# A Minibinder for a DUF4304 Domain-Containing Protein

Target, a DUF4304 domain-containing protein from Devosiaceae: MTIPDALQTYVQRGIFKSFNAQPDQRKFDFVWLNRKRMHVHWNAGRNAIVFKDVLHNIPARSRHYREVRAYLKGRTSPDLPAHRRVDPDLFDLVCENHKSVVSVGLRLKSGSQGAAVRRLTALVHELFIYHHDRWPEYMYENFGSPLE

Starting binder, 88 residues: QRIRKELQFLQGFLDDFSGGDGSGSKSSLEEILRIFREQYEFYKSEYEKFLSKNGEDSEENRRRRRKFRFIEEHYAMAIAEIEDEIEE

The binder met the target with its first and third helices. Helix 1 lay against the target's Ile129, His132 and the loop bearing His83 and Arg84. Helix 3 ran from the target's Pro146, past Leu33 and Asn34, to Arg13 and Arg118. Along the way, the binder's Met77 rested among target residues including Ile15, Trp32, Thr121 and His125.

All structures and effects on binding described here were computed, and none was measured. Each candidate was made from, and compared with, the best design so far, called the incumbent.

## 1. E73D

With E73D, predicted affinity stayed at about the level of the starting design. Glu73, on binder helix 3, had packed against the target's Leu33 and hydrogen-bonded to the backbone of Asn34. Aspartate, with the same charge but one methylene fewer, only grazed Trp32 and Asn34. Some packing elsewhere also lapsed, apparently at little cost. The edit was not kept.

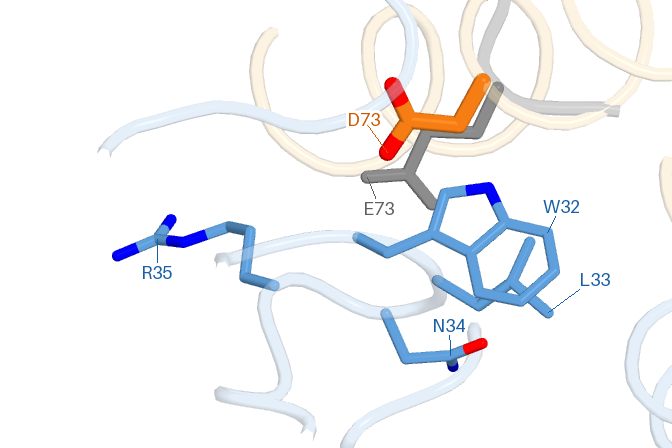
E73D beside the target's Trp32, Leu33, Asn34 and Arg35, with the old side chain in gray, the new one in orange and target residues in blue. Throughout, dashed lines are the polar contacts of just the one model drawn; the description keeps to bonds found in a majority of the models.

## 2. R66M

The R66M variant was predicted to bind about as well as the incumbent. Arg66, on binder helix 3, had only brushed the target's Gly144, and methionine did the same. Exchanging a charged side chain for a nonpolar one seemed to matter little when neither engaged the target. Arg66 stayed.

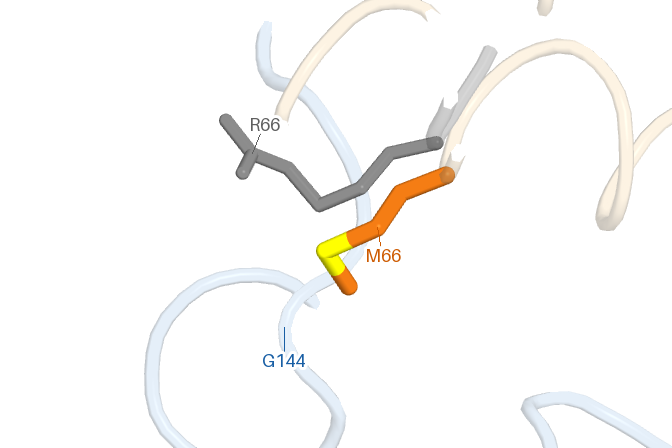
R66M near the target's Gly144.

## 3. A76L

With A76L, the binder was expected to bind more tightly. Ala76, midway along the binding face of helix 3, had scarcely reached the target's Ile15, whereas leucine packed against it. Burying two aliphatic surfaces together is a plausible source of the gain. The binder's Glu72 also acquired a salt bridge to the target's Lys17, while its Lys67 left the target's Pro146. This candidate became the incumbent.

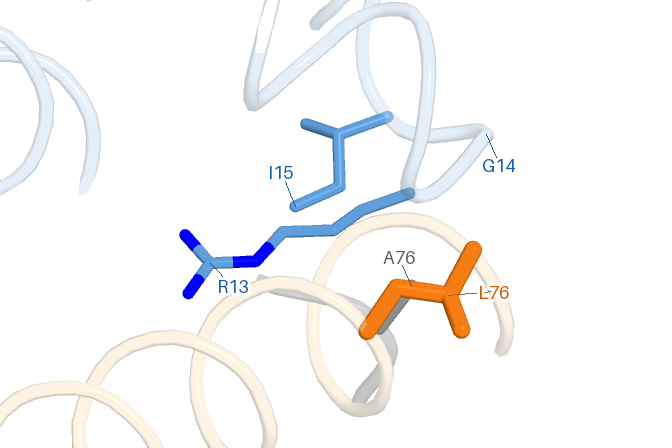
A76L with the target's Arg13, Gly14 and Ile15.

## 4. D84A

With D84A in place, modelled binding was far weaker than for the incumbent. Asp84, near the end of binder helix 3, had formed a salt bridge with the target's Arg13 and packed against Arg118. Alanine made no lasting contact. A carboxylate suits a site flanked by arginines, and its removal probably cost this end of the helix an anchor. The edit was discarded.

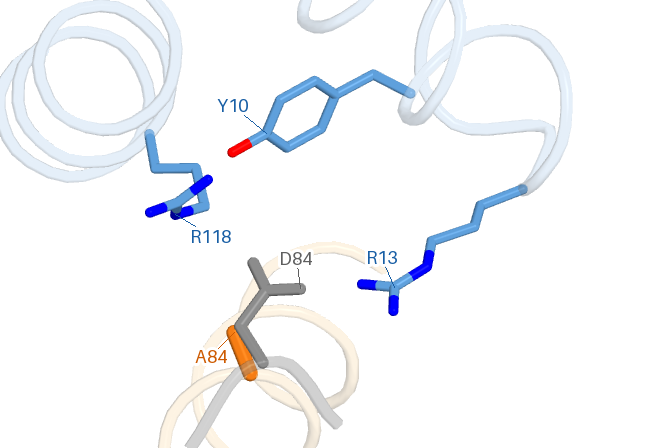
D84A with the target's Tyr10, Arg13 and Arg118.

## 5. F17Y and E73D

The mutant carrying F17Y and E73D looked about level with the incumbent in predicted binding. Phe17, on binder helix 1, had packed against the target's His83, while tyrosine only skimmed His83 and Pro81. Asp73 kept the packing on the target's Leu33 but lacked the glutamate's hydrogen bonds to the backbone of Asn34 and Arg35. As in the first candidate, the shorter acid appeared tolerable. Neither edit was retained.

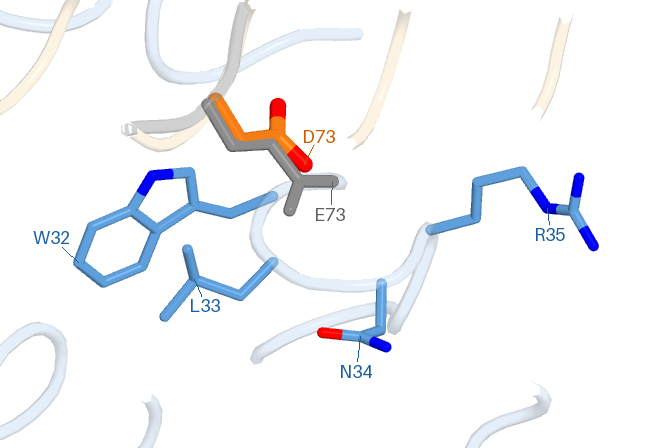
E73D with the target's Trp32, Leu33, Asn34 and Arg35.

## 6. L76Y

Taken on its own, L76Y appeared to disfavor binding in the prediction. Tyrosine preserved the packing on the target's Ile15 and extended it to Gly14, but the binder's Glu72 lost its salt bridge to the target's Lys17. That bridge had been present with leucine and absent with both alanine and tyrosine. A medium-sized side chain may therefore seat this part of helix 3 best. Leu76 remained.

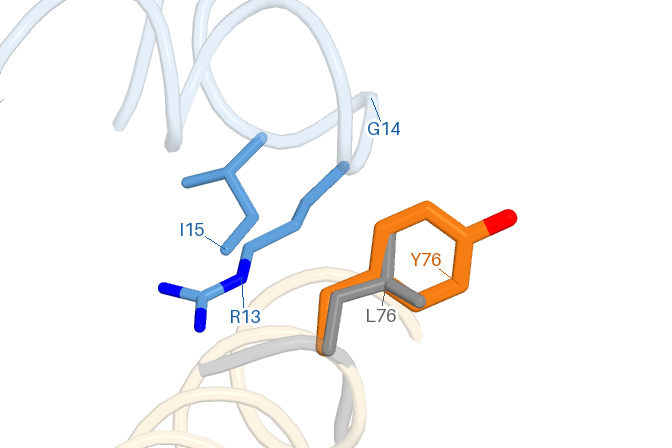
L76Y with the target's Arg13, Gly14 and Ile15.

## 7. E85Y

With E85Y, predicted affinity improved over the incumbent. Both glutamate and tyrosine packed against the target's His83 from the end of binder helix 3. An aromatic ring offers a histidine a broader, flatter surface and is cheaper to desolvate than a carboxylate, which may explain the preference. The gain came despite the loss of hydrogen bonds from binder Glu73 to the target's Arg35 backbone and from binder His74 to the target's His125. Tyr85 joined Leu76 in the new incumbent.

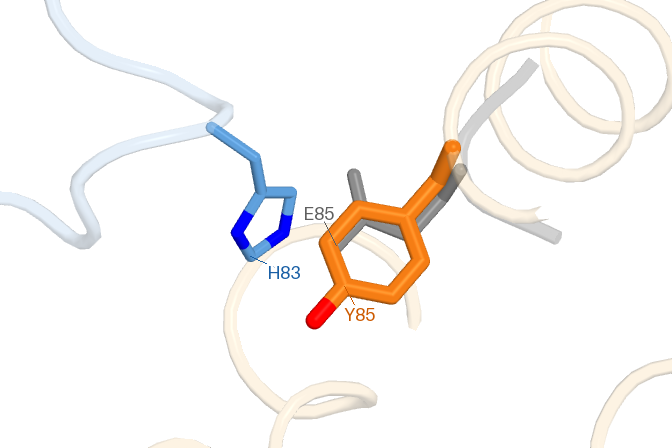
E85Y beside the target's His83.

## 8. E83Q

The E83Q variant was computed to be about as good a binder as the incumbent. Glu83, on binder helix 3, had formed a salt bridge with the target's Arg13, and the neutral glutamine made only glancing contact. The contrast with D84A suggested that two acids paired with one arginine need not be equally valuable, perhaps because Asp84 also lay against the target's Arg118. The edit was not kept.

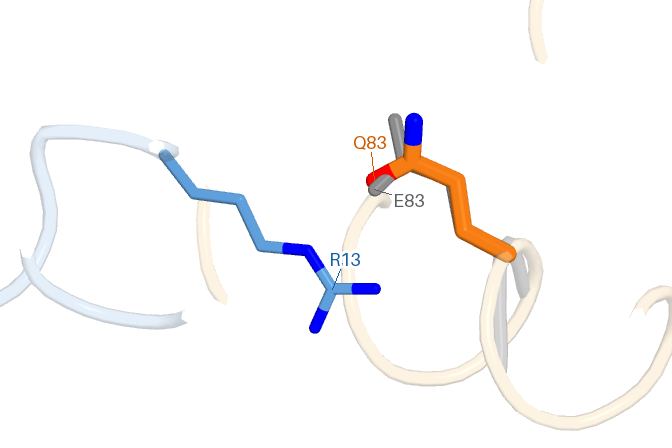
E83Q beside the target's Arg13.

## 9. R66E

With R66E, the binder was expected to bind about as tightly as before. Arg66 had been in marginal contact with the target's Pro146. Glutamate instead formed a salt bridge with the target's Arg35, and the hydrogen bond from binder His74 to target His125 returned. An ion pair exposed to solvent often gains little more than it pays in desolvation, which may have been the case here. The incumbent stood.

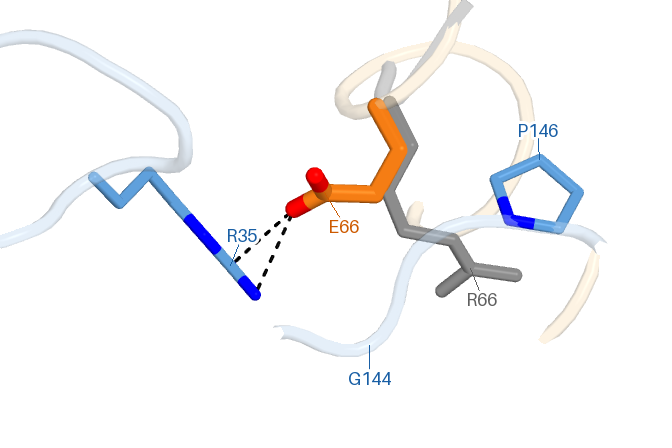
R66E with the target's Arg35, Gly144 and Pro146.

## 10. L14R

With L14R in place, predicted binding was about the same as for the incumbent. Leu14, on binder helix 1, had packed against the target's Arg84 and used its own backbone to hydrogen-bond to His83. Arginine kept that bond and added one to the target's His125, but it brought positive charge close to Arg84. The binder's Gln11 also lost its hydrogen bond to that arginine. Gains and losses may have cancelled, and Leu14 stayed.

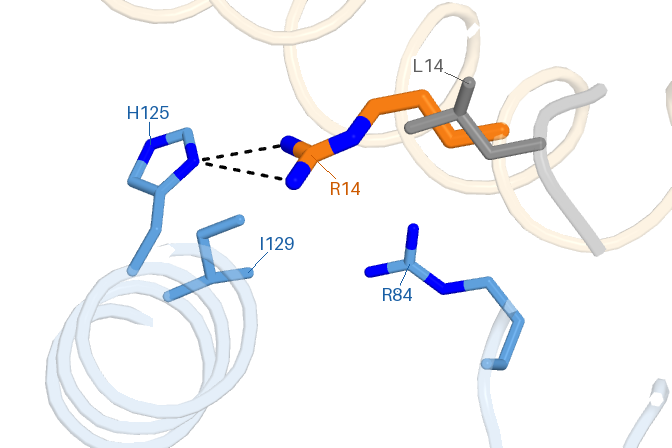
L14R with the target's Arg84, His125 and Ile129.

## 11. Q11D

The Q11D mutant looked like a step backward in predicted affinity. Gln11, on binder helix 1, had hydrogen-bonded to the target's Arg84 and packed against Ile129. Aspartate kept the packing and engaged Arg84 through a salt bridge and a backbone hydrogen bond, so the contacts did not explain the decline. One possibility is that a charge was costly to bury beside the nonpolar Ile129. The edit was discarded.

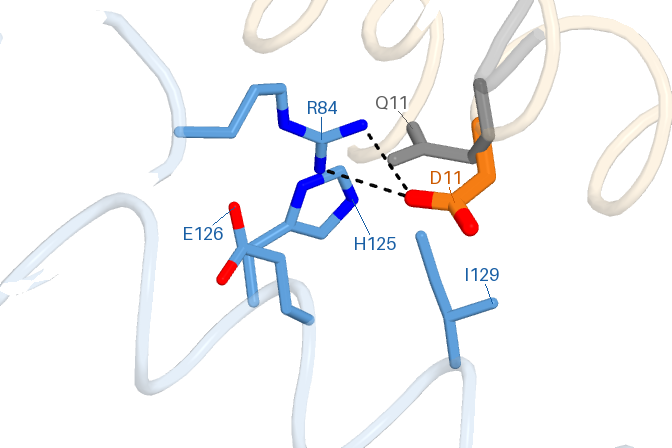
Q11D with the target's Arg84, His125, Glu126 and Ile129.

## 12. E72D and E81Y

Taken together, E72D and E81Y strongly disfavored binding in the prediction. Both lay on binder helix 3. Glu72 had paired with the target's Lys17, while Asp72 held no steady contact. Glu81 had formed a salt bridge with the target's Arg84, though close to the like-charged Glu126. Tyr81 packed against the target's His83, Arg84 and Ala122 and hydrogen-bonded to the His83 backbone. The added packing apparently could not replace the lost ion pairs, but this candidate could not apportion the cost between the edits. Both were dropped.

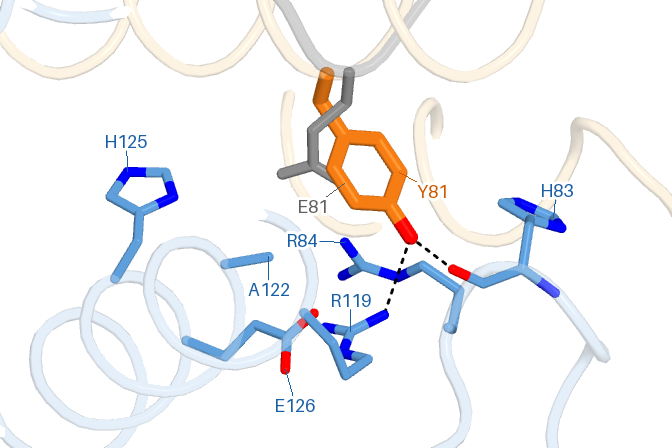
E81Y with the target's His83, Arg84, Arg119, Ala122, His125 and Glu126.

## 13. E72D

With E72D alone, predicted affinity fell below that of the incumbent. This time aspartate kept the salt bridge to the target's Lys17, so the contacts offered no clear reason. Its shorter reach or lower helix propensity may have played a part. The decline was smaller than in the preceding candidate, suggesting that E81Y had added to the loss there. Glu72 was retained.

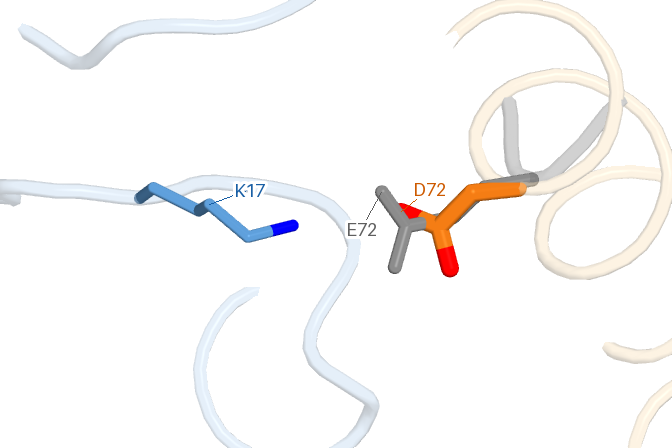
E72D beside the target's Lys17.

## 14. R66Y and H74Q

The variant with R66Y and H74Q was predicted to be a better binder than the incumbent. Where Arg66 had only grazed the target's Pro146, tyrosine packed against Asn34, His132, Gly144, Ser145 and Pro146. It also hydrogen-bonded to the target's His132 and, through its backbone, to Asn34. A rigid ring with a polar tip could suit this recess, which neither methionine nor glutamate had filled.

Gln74, also on helix 3, kept the histidine's packing on the target's Ile129 and made a hydrogen bond to His125, one that had come and gone with His74. Nearby, the binder's Arg63 and Lys67 settled on the target's Pro146, and its Arg69 bonded to the target's Asn34. Neither edit was tried alone, so the credit belonged to the pair. Both entered the incumbent.

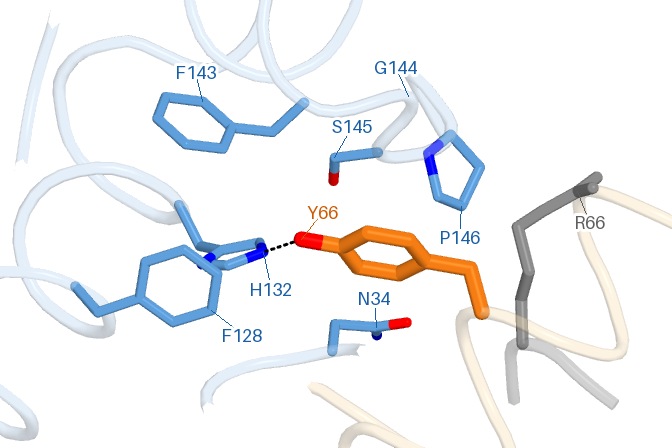
R66Y with the target's Asn34, Phe128, His132, Phe143, Gly144, Ser145 and Pro146.

## 15. S18A and D84F

With S18A and D84F, the binder was expected to bind less tightly. Ala18, in the loop after binder helix 1, packed against the target's His83, which serine had hardly reached. Phe84 spread over the target's Thr9, Tyr10, Arg13 and Arg118 but gave up the salt bridge to Arg13. Contacts along helix 1 also shifted, with Gln11 and Leu14 losing packing and Asp15 engaging the target's His83. The two edits could not be separated, although the result agreed with D84A in pointing to a preference for the acid. Neither was kept.

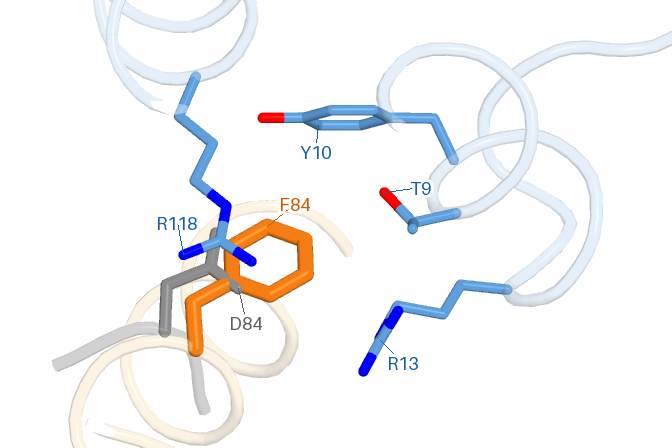
D84F with the target's Thr9, Tyr10, Arg13 and Arg118.

## 16. K67S

With K67S in place, modelled binding was essentially unchanged. Lys67, on binder helix 3, had packed against the target's Pro146, and the shorter serine all but lost that contact. The binder's Arg63 may have compensated, since it gained hydrogen bonds to the backbone of the target's Tyr140 and Gly144. The incumbent stood.

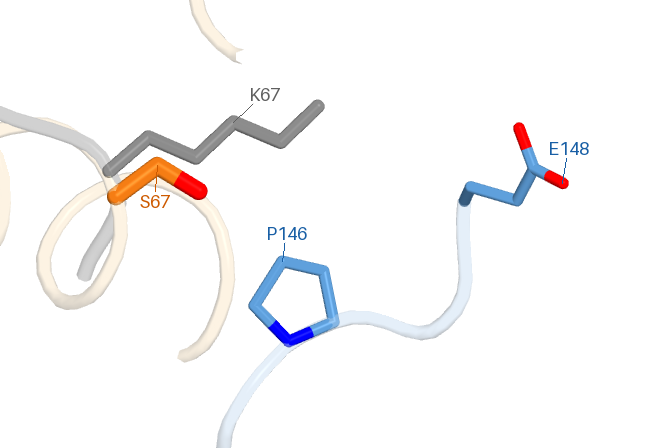
K67S with the target's Pro146 and Glu148.

## 17. R63G

The R63G mutant looked neither better nor worse in predicted binding. Arg63, on binder helix 3, had packed against the target's Pro146, which glycine scarcely touched. Elsewhere, the binder's Arg4 gained a salt bridge to the target's Asp133. Like Lys67, Arg63 seemed individually dispensable at this edge of the interface. The edit was not carried forward.

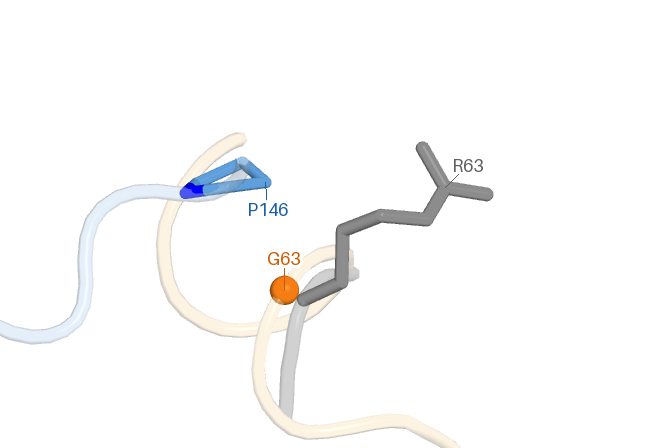
R63G near the target's Pro146.

## The final design and what the target favors

The best design was candidate 14, carrying R66Y, H74Q, A76L and E85Y. It was predicted to bind far better than the starting design, and its interface was modelled with confidence.

Final binder: QRIRKELQFLQGFLDDFSGGDGSGSKSSLEEILRIFREQYEFYKSEYEKFLSKNGEDSEENRRRRYKFRFIEEQYLMAIAEIEDYIEE

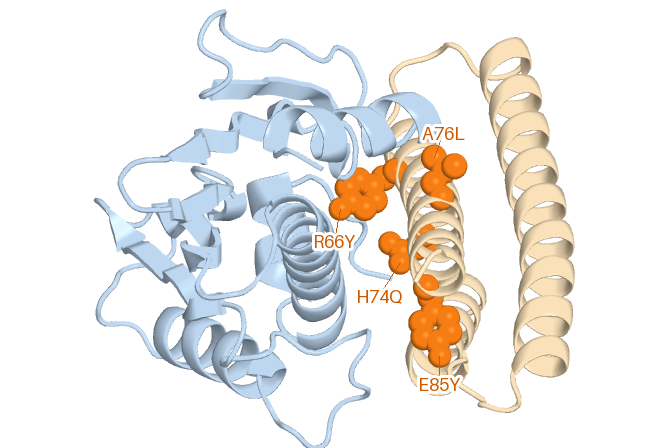
The final complex, with the target in pale blue, the binder in pale orange and the side chains that differ from the start as orange spheres.

The predictions favored an interface carried mainly by binder helix 3. They preferred a medium aliphatic side chain at position 76 against the target's Ile15, and an aromatic ring at 85 against the target's His83. Tyrosine at 66, beside the target's His132 and Pro146, was favored together with glutamine at 74, bonded to the target's His125. The binder's Met77 and Phe70 supplied nonpolar packing from start to finish, though neither was varied.

Among the binder's polar residues, the predictions favored aspartate at 84 facing the target's Arg13 and Arg118, glutamate at 72, and a neutral glutamine at 11. Glutamate at 81, paired with the target's Arg84, was probably worth keeping too. Binder positions 14, 17, 63, 67, 73 and 83 tolerated the replacements tried.

The changes to avoid, by the same predictions, were removing the acid at 84, shortening the one at 72, putting aspartate at 11, and placing tyrosine at 76 or, probably, at 81. Extra packing tended not to pay where it came at the expense of a salt bridge.